# Changing a minibinder against a DUF3349 protein

The target is a bacterial protein containing a DUF3349 domain. Its site combines loops, which carry several hydrophobic side chains and an arginine, with helical stretches that include acidic residues.

Target sequence: MGKNLSPKDSELYNRIDEVLHYIWDPIRVSGVPMARDEYHSYLPQVFSLVKEDASPDQIANYLIDVVTNKIGLSESMDHALEVVNVLQDWKRVLGEKYDNL

Starting binder, 90 residues long: SFSAAEKKLKDELIEKFAKAPGMKPSDLVAEMEKYLPGYSSAKKNKLMLKFLLKFRELLEQNPNASPAERKKLLKKFMKKHFKNVAKENQ

In silico complex, binder last:
């Protein structure tokens, strides 16, 4: 847990990491432990977008840009938006959790 | 570092993807290693497995590709993937 993030933000960062690895997972590496860091380079930007309340389309467009321009695969807007729903749900859930403390 | 299960997966993918006409498993390994001079054996194996997993997804997106088309996809995708690896290590 990093000393530069609040407990809420640190937990959000970890939940986003898990969403990228287990739910988004465009390369399907979730069953391969040595690939746990595969999406870590994209994590700070996704965290920033989610934390700053970027629109679903803005976040989905970033995910699509990564898949197409960084990884070199195809990605659908529908799939990207499903992932964004999970990301934004985590922000909402953690906001509620820490507001009740 | 590189587990027996990860090695088995790497070897299985190499066998699968090298069945394109004119390529032995060792030829595919040699082609990947051209992009990986100076890395430890463990890091080479990790980077190769990451490439193979990405290439698996590319082939699934192109299920009707001919053997010649698969070879072209392999060369193009390998160059793109390892160009990004080189940037990350500089």
């Amino acid at each position: 847990m990093g000393k530069n993030l609040s407990p809420k933000d640190s937990e959000l960062y970890n939940r986003i990491d898990e969403v990228l690895h287990y739910i988004w997972d465009p390369i399907r590496v979730s069953g391969v432990p040595m690939a746990r860091d595969e999406y870590h380079s994209y994590l700070p930007q996704v965290f920033s977008l989610v934390k700053e309340d970027a629109s679903p389309d803005q976040i989905a467009n970033y995910l699509i840009d990564v898949v197409t321009n960084k990884i070199g695969l195809s990605e659908s807007m529908d799939h990207a938006l499903e992932v964004v729903n999970v990301l934004q749900d985590w922000k909402r859930v953690l906001g509620e959790k820490y507001d009740n403390l | 570092s590189f587990s027996a299960a990860e090695k088995k997966l790497k070897d299985e993918l190499i066998e699968k993807f090298a069945k394109a006409p004119g390529m032995k498993p060792s030829d595919l390994v040699a082609e990947m290693e051209k992009y990986l001079p100076g890395y430890s054996s463990a890091k080479k194996n990790k980077l190769m497995l990451k490439f193979l997993l990405k290439f698996r997804e590319l082939l699934e997106q192109n299920p009707n590709a001919s053997p010649a088309e698969r070879k072209k996809l392999l060369k193009k995708f390998m160059k793109k993937h390892f160009k990004n690896v080189a940037k990350e290590n500089q």

All structures and binding effects here are computed rather than measured, and they may be mistaken. Each round makes one change to the best design so far.

## L49W

Binder Leu49, in helix 3, rests against target Met34. Should we worry that tryptophan here might wreck binding?

Yes, binding is predicted to worsen, and leucine stays. The variant has no reliable placement on the target, but the large double ring may need more room than this spot offers.

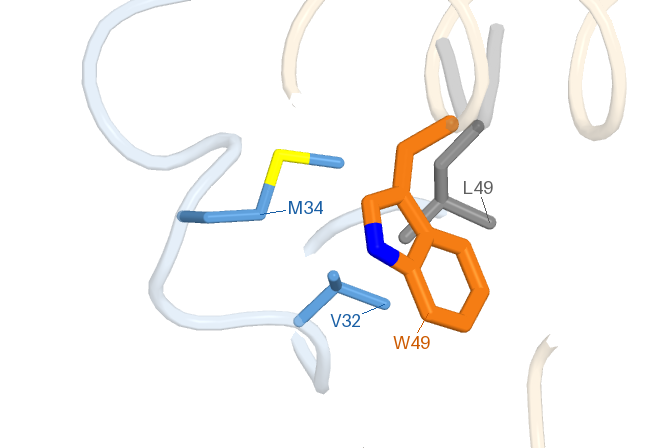
L49W is overlaid on the earlier complex near target Val32 and Met34, with the old side chain gray, the new one orange and target residues blue. The close-ups each come from a single predicted structure, whose polar contacts are dashed; a bond that most other predictions lack is treated as absent in the text.

## L49D

Aspartate now replaces the same leucine beside target Met34. Which binds more strongly, this variant or the best design so far?

The best design so far is predicted to, and it stands. The variant's contacts are uncertain; plausibly, a charged group gives up water at a cost that hydrophobic methionine cannot repay.

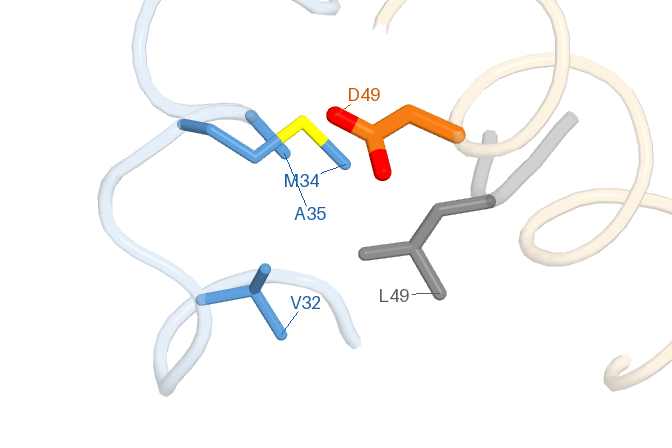
L49D is overlaid on the earlier complex near target Val32, Met34 and Ala35.

## E57L

Binder Glu57, in helix 3, touches target Ile27, Arg28 and Leu73 and forms a salt bridge with that arginine. Does leucine here impair binding?

Yes, predicted binding is impaired, so the change is dropped. No dependable complex emerges. Leucine suits hydrophobic neighbors chemically, but its forked end may fit poorly among them.

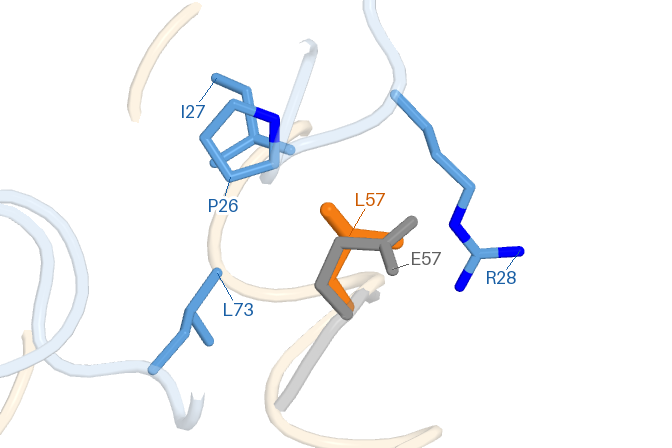
E57L is shown with target Pro26, Ile27, Arg28 and Leu73.

## Q61L

Binder Gln61, in helix 3, lies against target Leu73 and Ser74 and hydrogen-bonds to the serine's backbone. What does leucine here do to the strength of the complex?

It is predicted to weaken it, and glutamine remains. The variant's arrangement is unresolved, though a likely cost is that leucine's side chain cannot make the hydrogen bond.

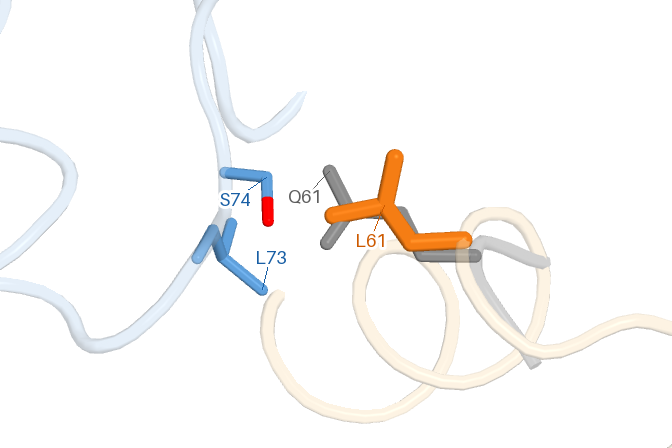
Q61L is overlaid on the earlier complex near target Leu73 and Ser74.

## E57Y

Tyrosine replaces binder Glu57, which pairs with target Arg28 and touches Ile27 and Leu73. Is this predicted to improve on the best design so far?

No, it is a step backward and is set aside. There is no trustworthy structure to inspect, but the rigid ring may be too bulky between these target loops.

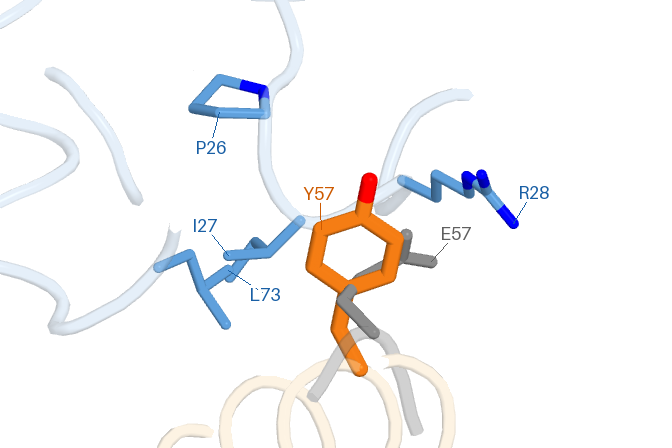
E57Y is shown with target Pro26, Ile27, Arg28 and Leu73.

## L58F

Binder Leu58, in helix 3, meets target Leu73. Is binding preserved with phenylalanine here?

Yes, predicted binding is essentially preserved. The ring still meets Leu73, while target Met34 gains binder Phe2 as a neighbor and loses Lys50. Either hydrophobic side chain seems to serve, and with no clear gain, leucine stays.

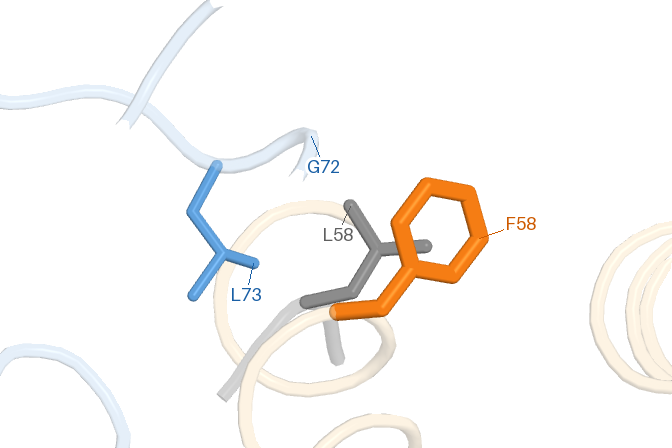
L58F is shown with target Gly72 and Leu73.

## K54R

Binder Lys54, in helix 3, leans on target Ile27 and forms a salt bridge with Glu38. Is there reason to fear that arginine might spoil binding?

No, it is expected to enhance binding, and K54R is carried forward. Arg54 keeps those interactions and also reaches target Ile71, while binder Leu53 picks up target Val32. Arginine's longer reach and flat, charged tip probably let it cover more surface while still pairing with the acid.

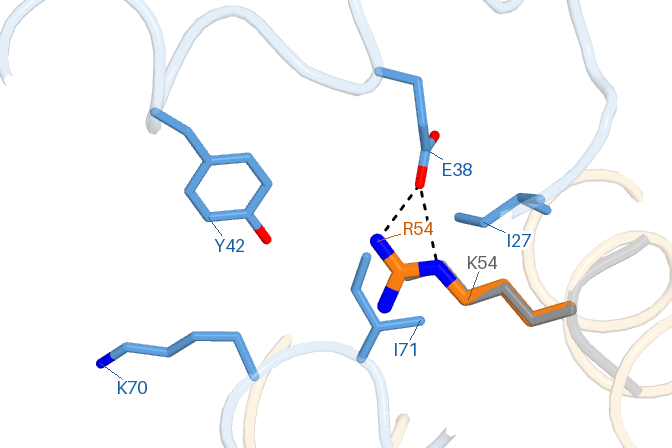
K54R is shown with target Ile27, Glu38, Tyr42, Lys70 and Ile71.

## L53F

Binder Leu53, in helix 3, now nestles against target Val29 and Val32. Which binds more strongly, a phenylalanine variant or the best design so far?

The prediction favors the best design so far, which keeps its leucine. The variant cannot be placed with confidence. A broad ring may fit against the valines less well than a smaller, more flexible chain.

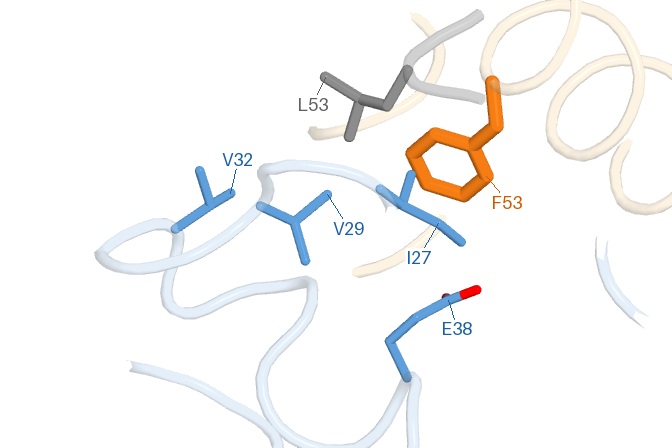
L53F is shown with target Ile27, Val29, Val32 and Glu38.

## R54F

Binder Arg54 touches target Ile27 and Ile71 and pairs with Glu38. Does phenylalanine in its place impair binding?

Yes, computed binding suffers, and arginine is retained. The new contacts are unknown, but phenylalanine cannot form a salt bridge, which suggests that this position needs positive charge as well as size.

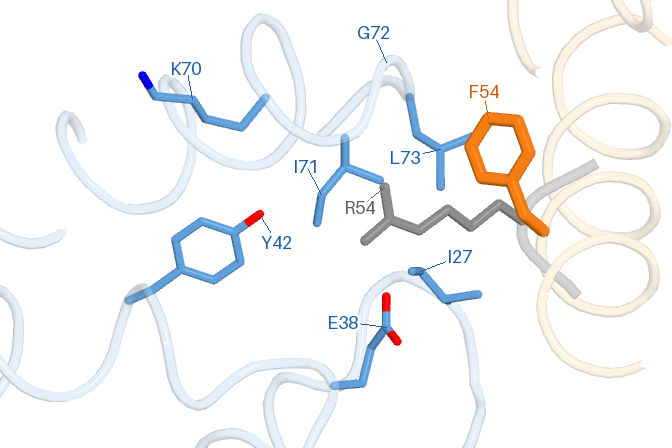
R54F is shown with target residues including Ile27, Glu38, Tyr42 and Ile71.

## E57V

Binder Glu57 still sits against target Ile27 and Leu73 and pairs with Arg28. What does valine here do to the strength of the complex?

It is predicted to strengthen it greatly, and E57V is carried forward. Val57 touches Ile27 and Leu73 but leaves Arg28. Binder Phe77 gains target Leu73, and binder Glu6 loses its hydrogen bond to the backbone of target Met34.

Since leucine and tyrosine both fare worse than glutamate, compact shape probably matters alongside hydrophobicity. Those variants lack K54R, however, so the comparison is imperfect.

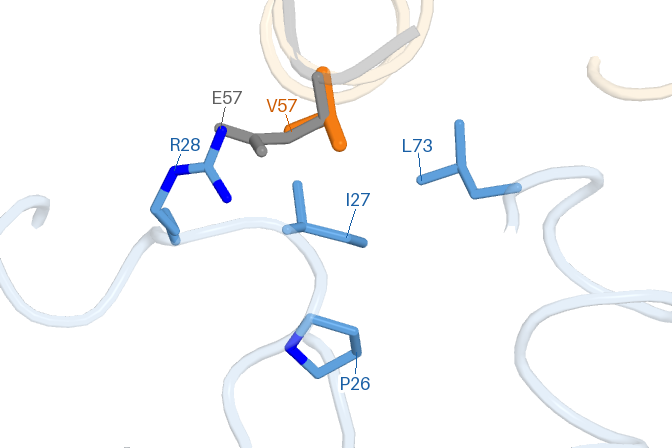
E57V is shown with target Pro26, Ile27, Arg28 and Leu73.

## F77K

Binder Phe77, in helix 4, covers target Gly72 and Leu73. Is lysine here predicted to be an improvement?

No, it is a setback, so phenylalanine stays. Lys77 makes no lasting contact with the target, and the binder sits differently. The ring may help hold the binder against this loop in a way that a flexible, charged chain cannot.

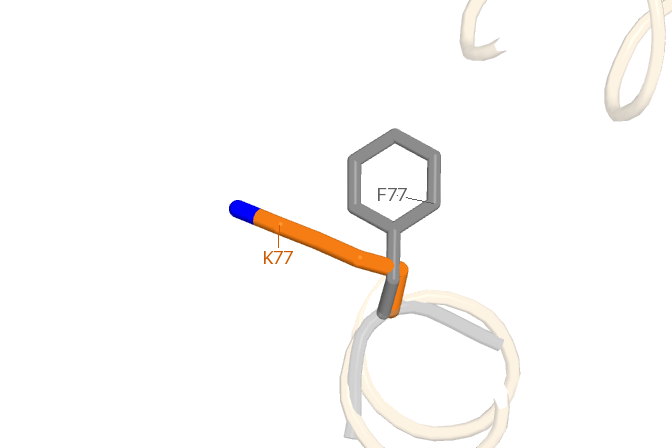
F77K is shown with the old binder overlaid on the new arrangement and no target residue near enough to draw.

## E6D

Binder Glu6, in helix 1, touches target Met34. Is binding preserved with the shorter aspartate?

It is preserved and improved in the prediction, so E6D is carried forward. Asp6 keeps both the negative charge and the contact with Met34, and the contacts do not explain the gain.

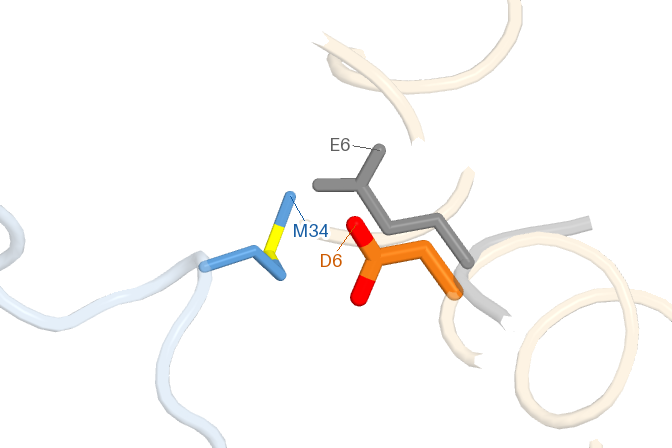
E6D is shown with target Met34.

## E60I

Binder Glu60, in helix 3, forms a salt bridge with target Arg28. Should we worry about binding if it becomes isoleucine?

Yes, binding is predicted to worsen sharply, and glutamate stays. No reliable complex is found. With valine at binder position 57, Glu60 is the binder's remaining acidic partner for Arg28, so its removal may leave that charge unbalanced.

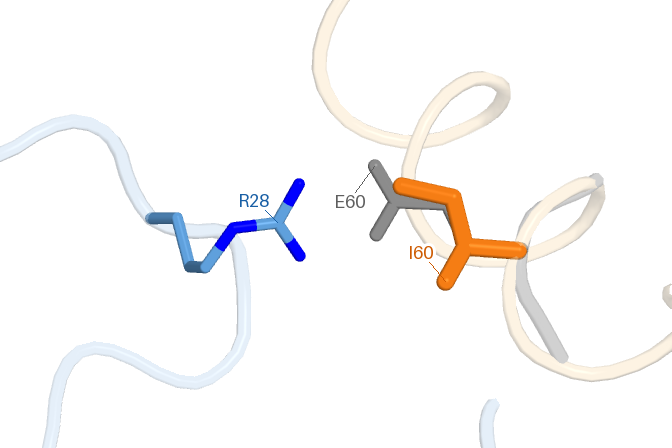
E60I is overlaid on the earlier complex near target Arg28.

## R56I

Binder Arg56, in helix 3, hydrogen-bonds to the backbone of target Ile27 and Arg28, close to the latter's positive charge. Which binds more strongly, an isoleucine variant or the best design so far?

The best design so far wins by a wide predicted margin and is kept. Ile56 has no stable target contact; binder Leu53 also loses target Val32, and binder Arg54 loses target Ile71. The hydrogen bonds appear to outweigh any repulsion between the arginines, perhaps by seating the helix.

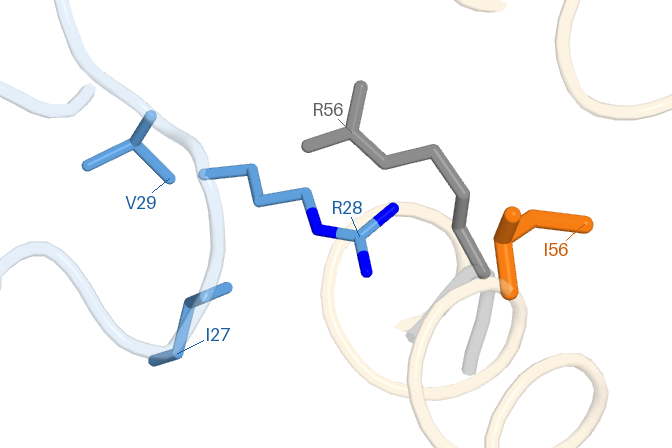
R56I is shown with target Ile27, Arg28 and Val29.

## L49Y

Tyrosine replaces binder Leu49 against target Met34. Does this impair binding?

Yes, predicted binding is severely impaired, and leucine remains. Tyr49 touches target Val32 as well as Met34. Binder Phe2 reaches Met34, and binder Lys46 pairs with target Asp37. However, binder Asp6 and Lys50 lose Met34, and binder Leu9 loses Val32. The ring may displace its neighbors, which would also fit the tryptophan result.

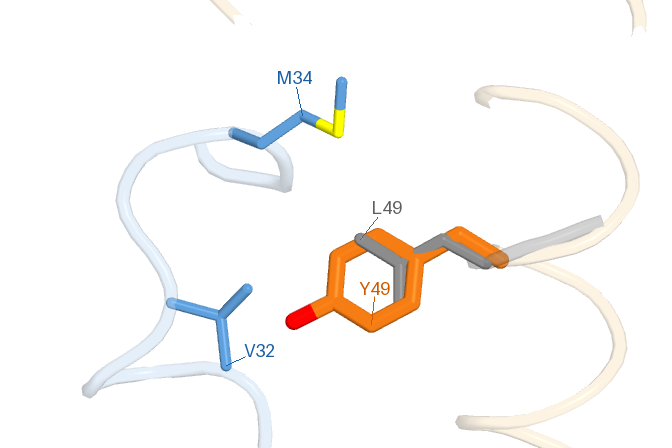
L49Y is shown with target Val32 and Met34.

## V85L

Binder Val85, in helix 4, makes no persistent contact with the target. What does leucine here do to the strength of the complex?

Nothing notable is predicted, and valine stays. Leu85 does not engage the target either, which probably explains why this modest enlargement matters so little.

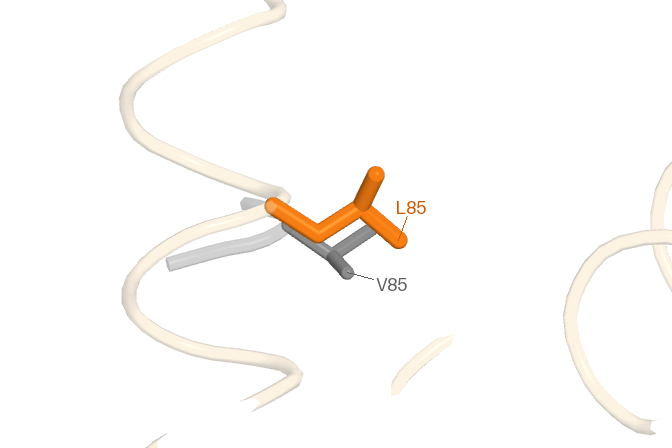
V85L is shown with no target residue near enough to draw.

## R56Y

Tyrosine replaces binder Arg56, the hydrogen-bond partner of the target backbone at Ile27 and Arg28. Is the variant predicted to improve on the best design so far?

No, it is a large step backward and is discarded. Its placement is uncertain. Tyrosine can donate a hydrogen bond, but a hydroxyl on a stiff ring probably cannot reproduce arginine's geometry.

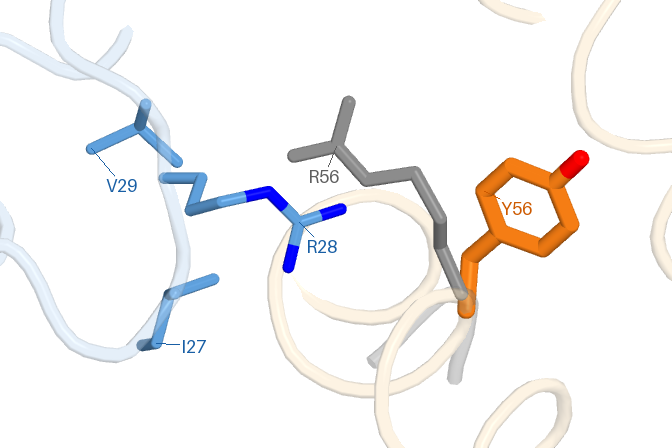
R56Y is overlaid on the earlier complex near target Ile27, Arg28 and Val29.

## D6L

Binder Asp6 lies beside target Met34. Is binding preserved when it becomes leucine?

No, predicted binding is greatly reduced, and aspartate stays. Leu6 still touches Met34, binder Phe2 joins it, and binder Lys80 settles against target Gly72. Yet binder Lys46 and Lys50 lose Met34, and binder Leu9 loses target Val32. An acid here may help organize the binder's lysines around the methionine, though the contacts do not establish this.

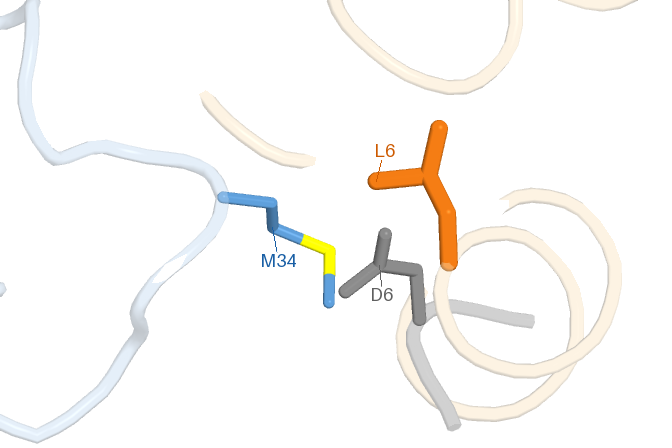
D6L is shown with target Met34.

## The resulting design

The best design overall carries K54R, E57V and E6D. It is predicted to bind far better than the starting design, and its interface is modelled with confidence.

Final sequence: SFSAADKKLKDELIEKFAKAPGMKPSDLVAEMEKYLPGYSSAKKNKLMLKFLLRFRVLLEQNPNASPAERKKLLKKFMKKHFKNVAKENQ

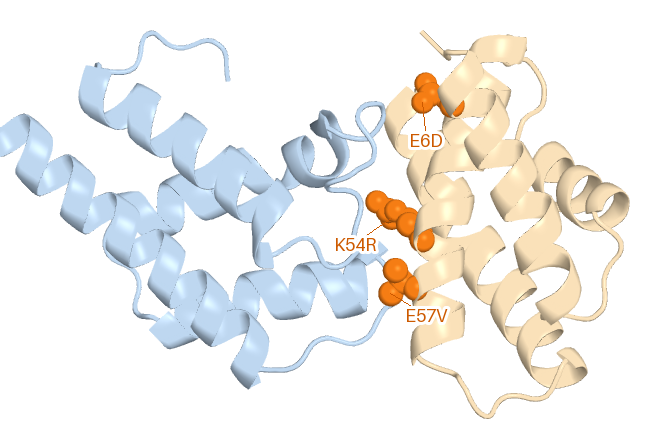
The whole final complex shows the target in pale blue and the binder in pale orange, with the side chains changed by E6D, K54R and E57V as orange spheres.

## What this target wants from a binder

The predictions favor an interface built mainly on binder helix 3, with hydrophobic side chains of modest size. These are Leu49 against target Met34, Leu53 against target Val29 and Val32, and Val57 against target Ile27 and Leu73. Binder position 58 accepts leucine or phenylalanine.

They also favor specific polar partners. Binder Arg54 pairs with target Glu38, and binder Glu60 with target Arg28, while binder Arg56 and Gln61 hydrogen-bond to the target backbone. Binder Lys50 pairs with target Asp37 and Glu38, although no round tests it. Outside helix 3, the preferred binder residues are aromatic Phe77 over target Gly72 and Leu73, and short, acidic Asp6 beside target Met34.

The predictions argue against aromatic rings at binder positions 49, 53, 54, 56 and 57, leucine at 57, aspartate at 49 and lysine at 77. They likewise disfavor the hydrophobic replacements tried at 6, 56, 60 and 61, where this target appears to prefer a polar side chain.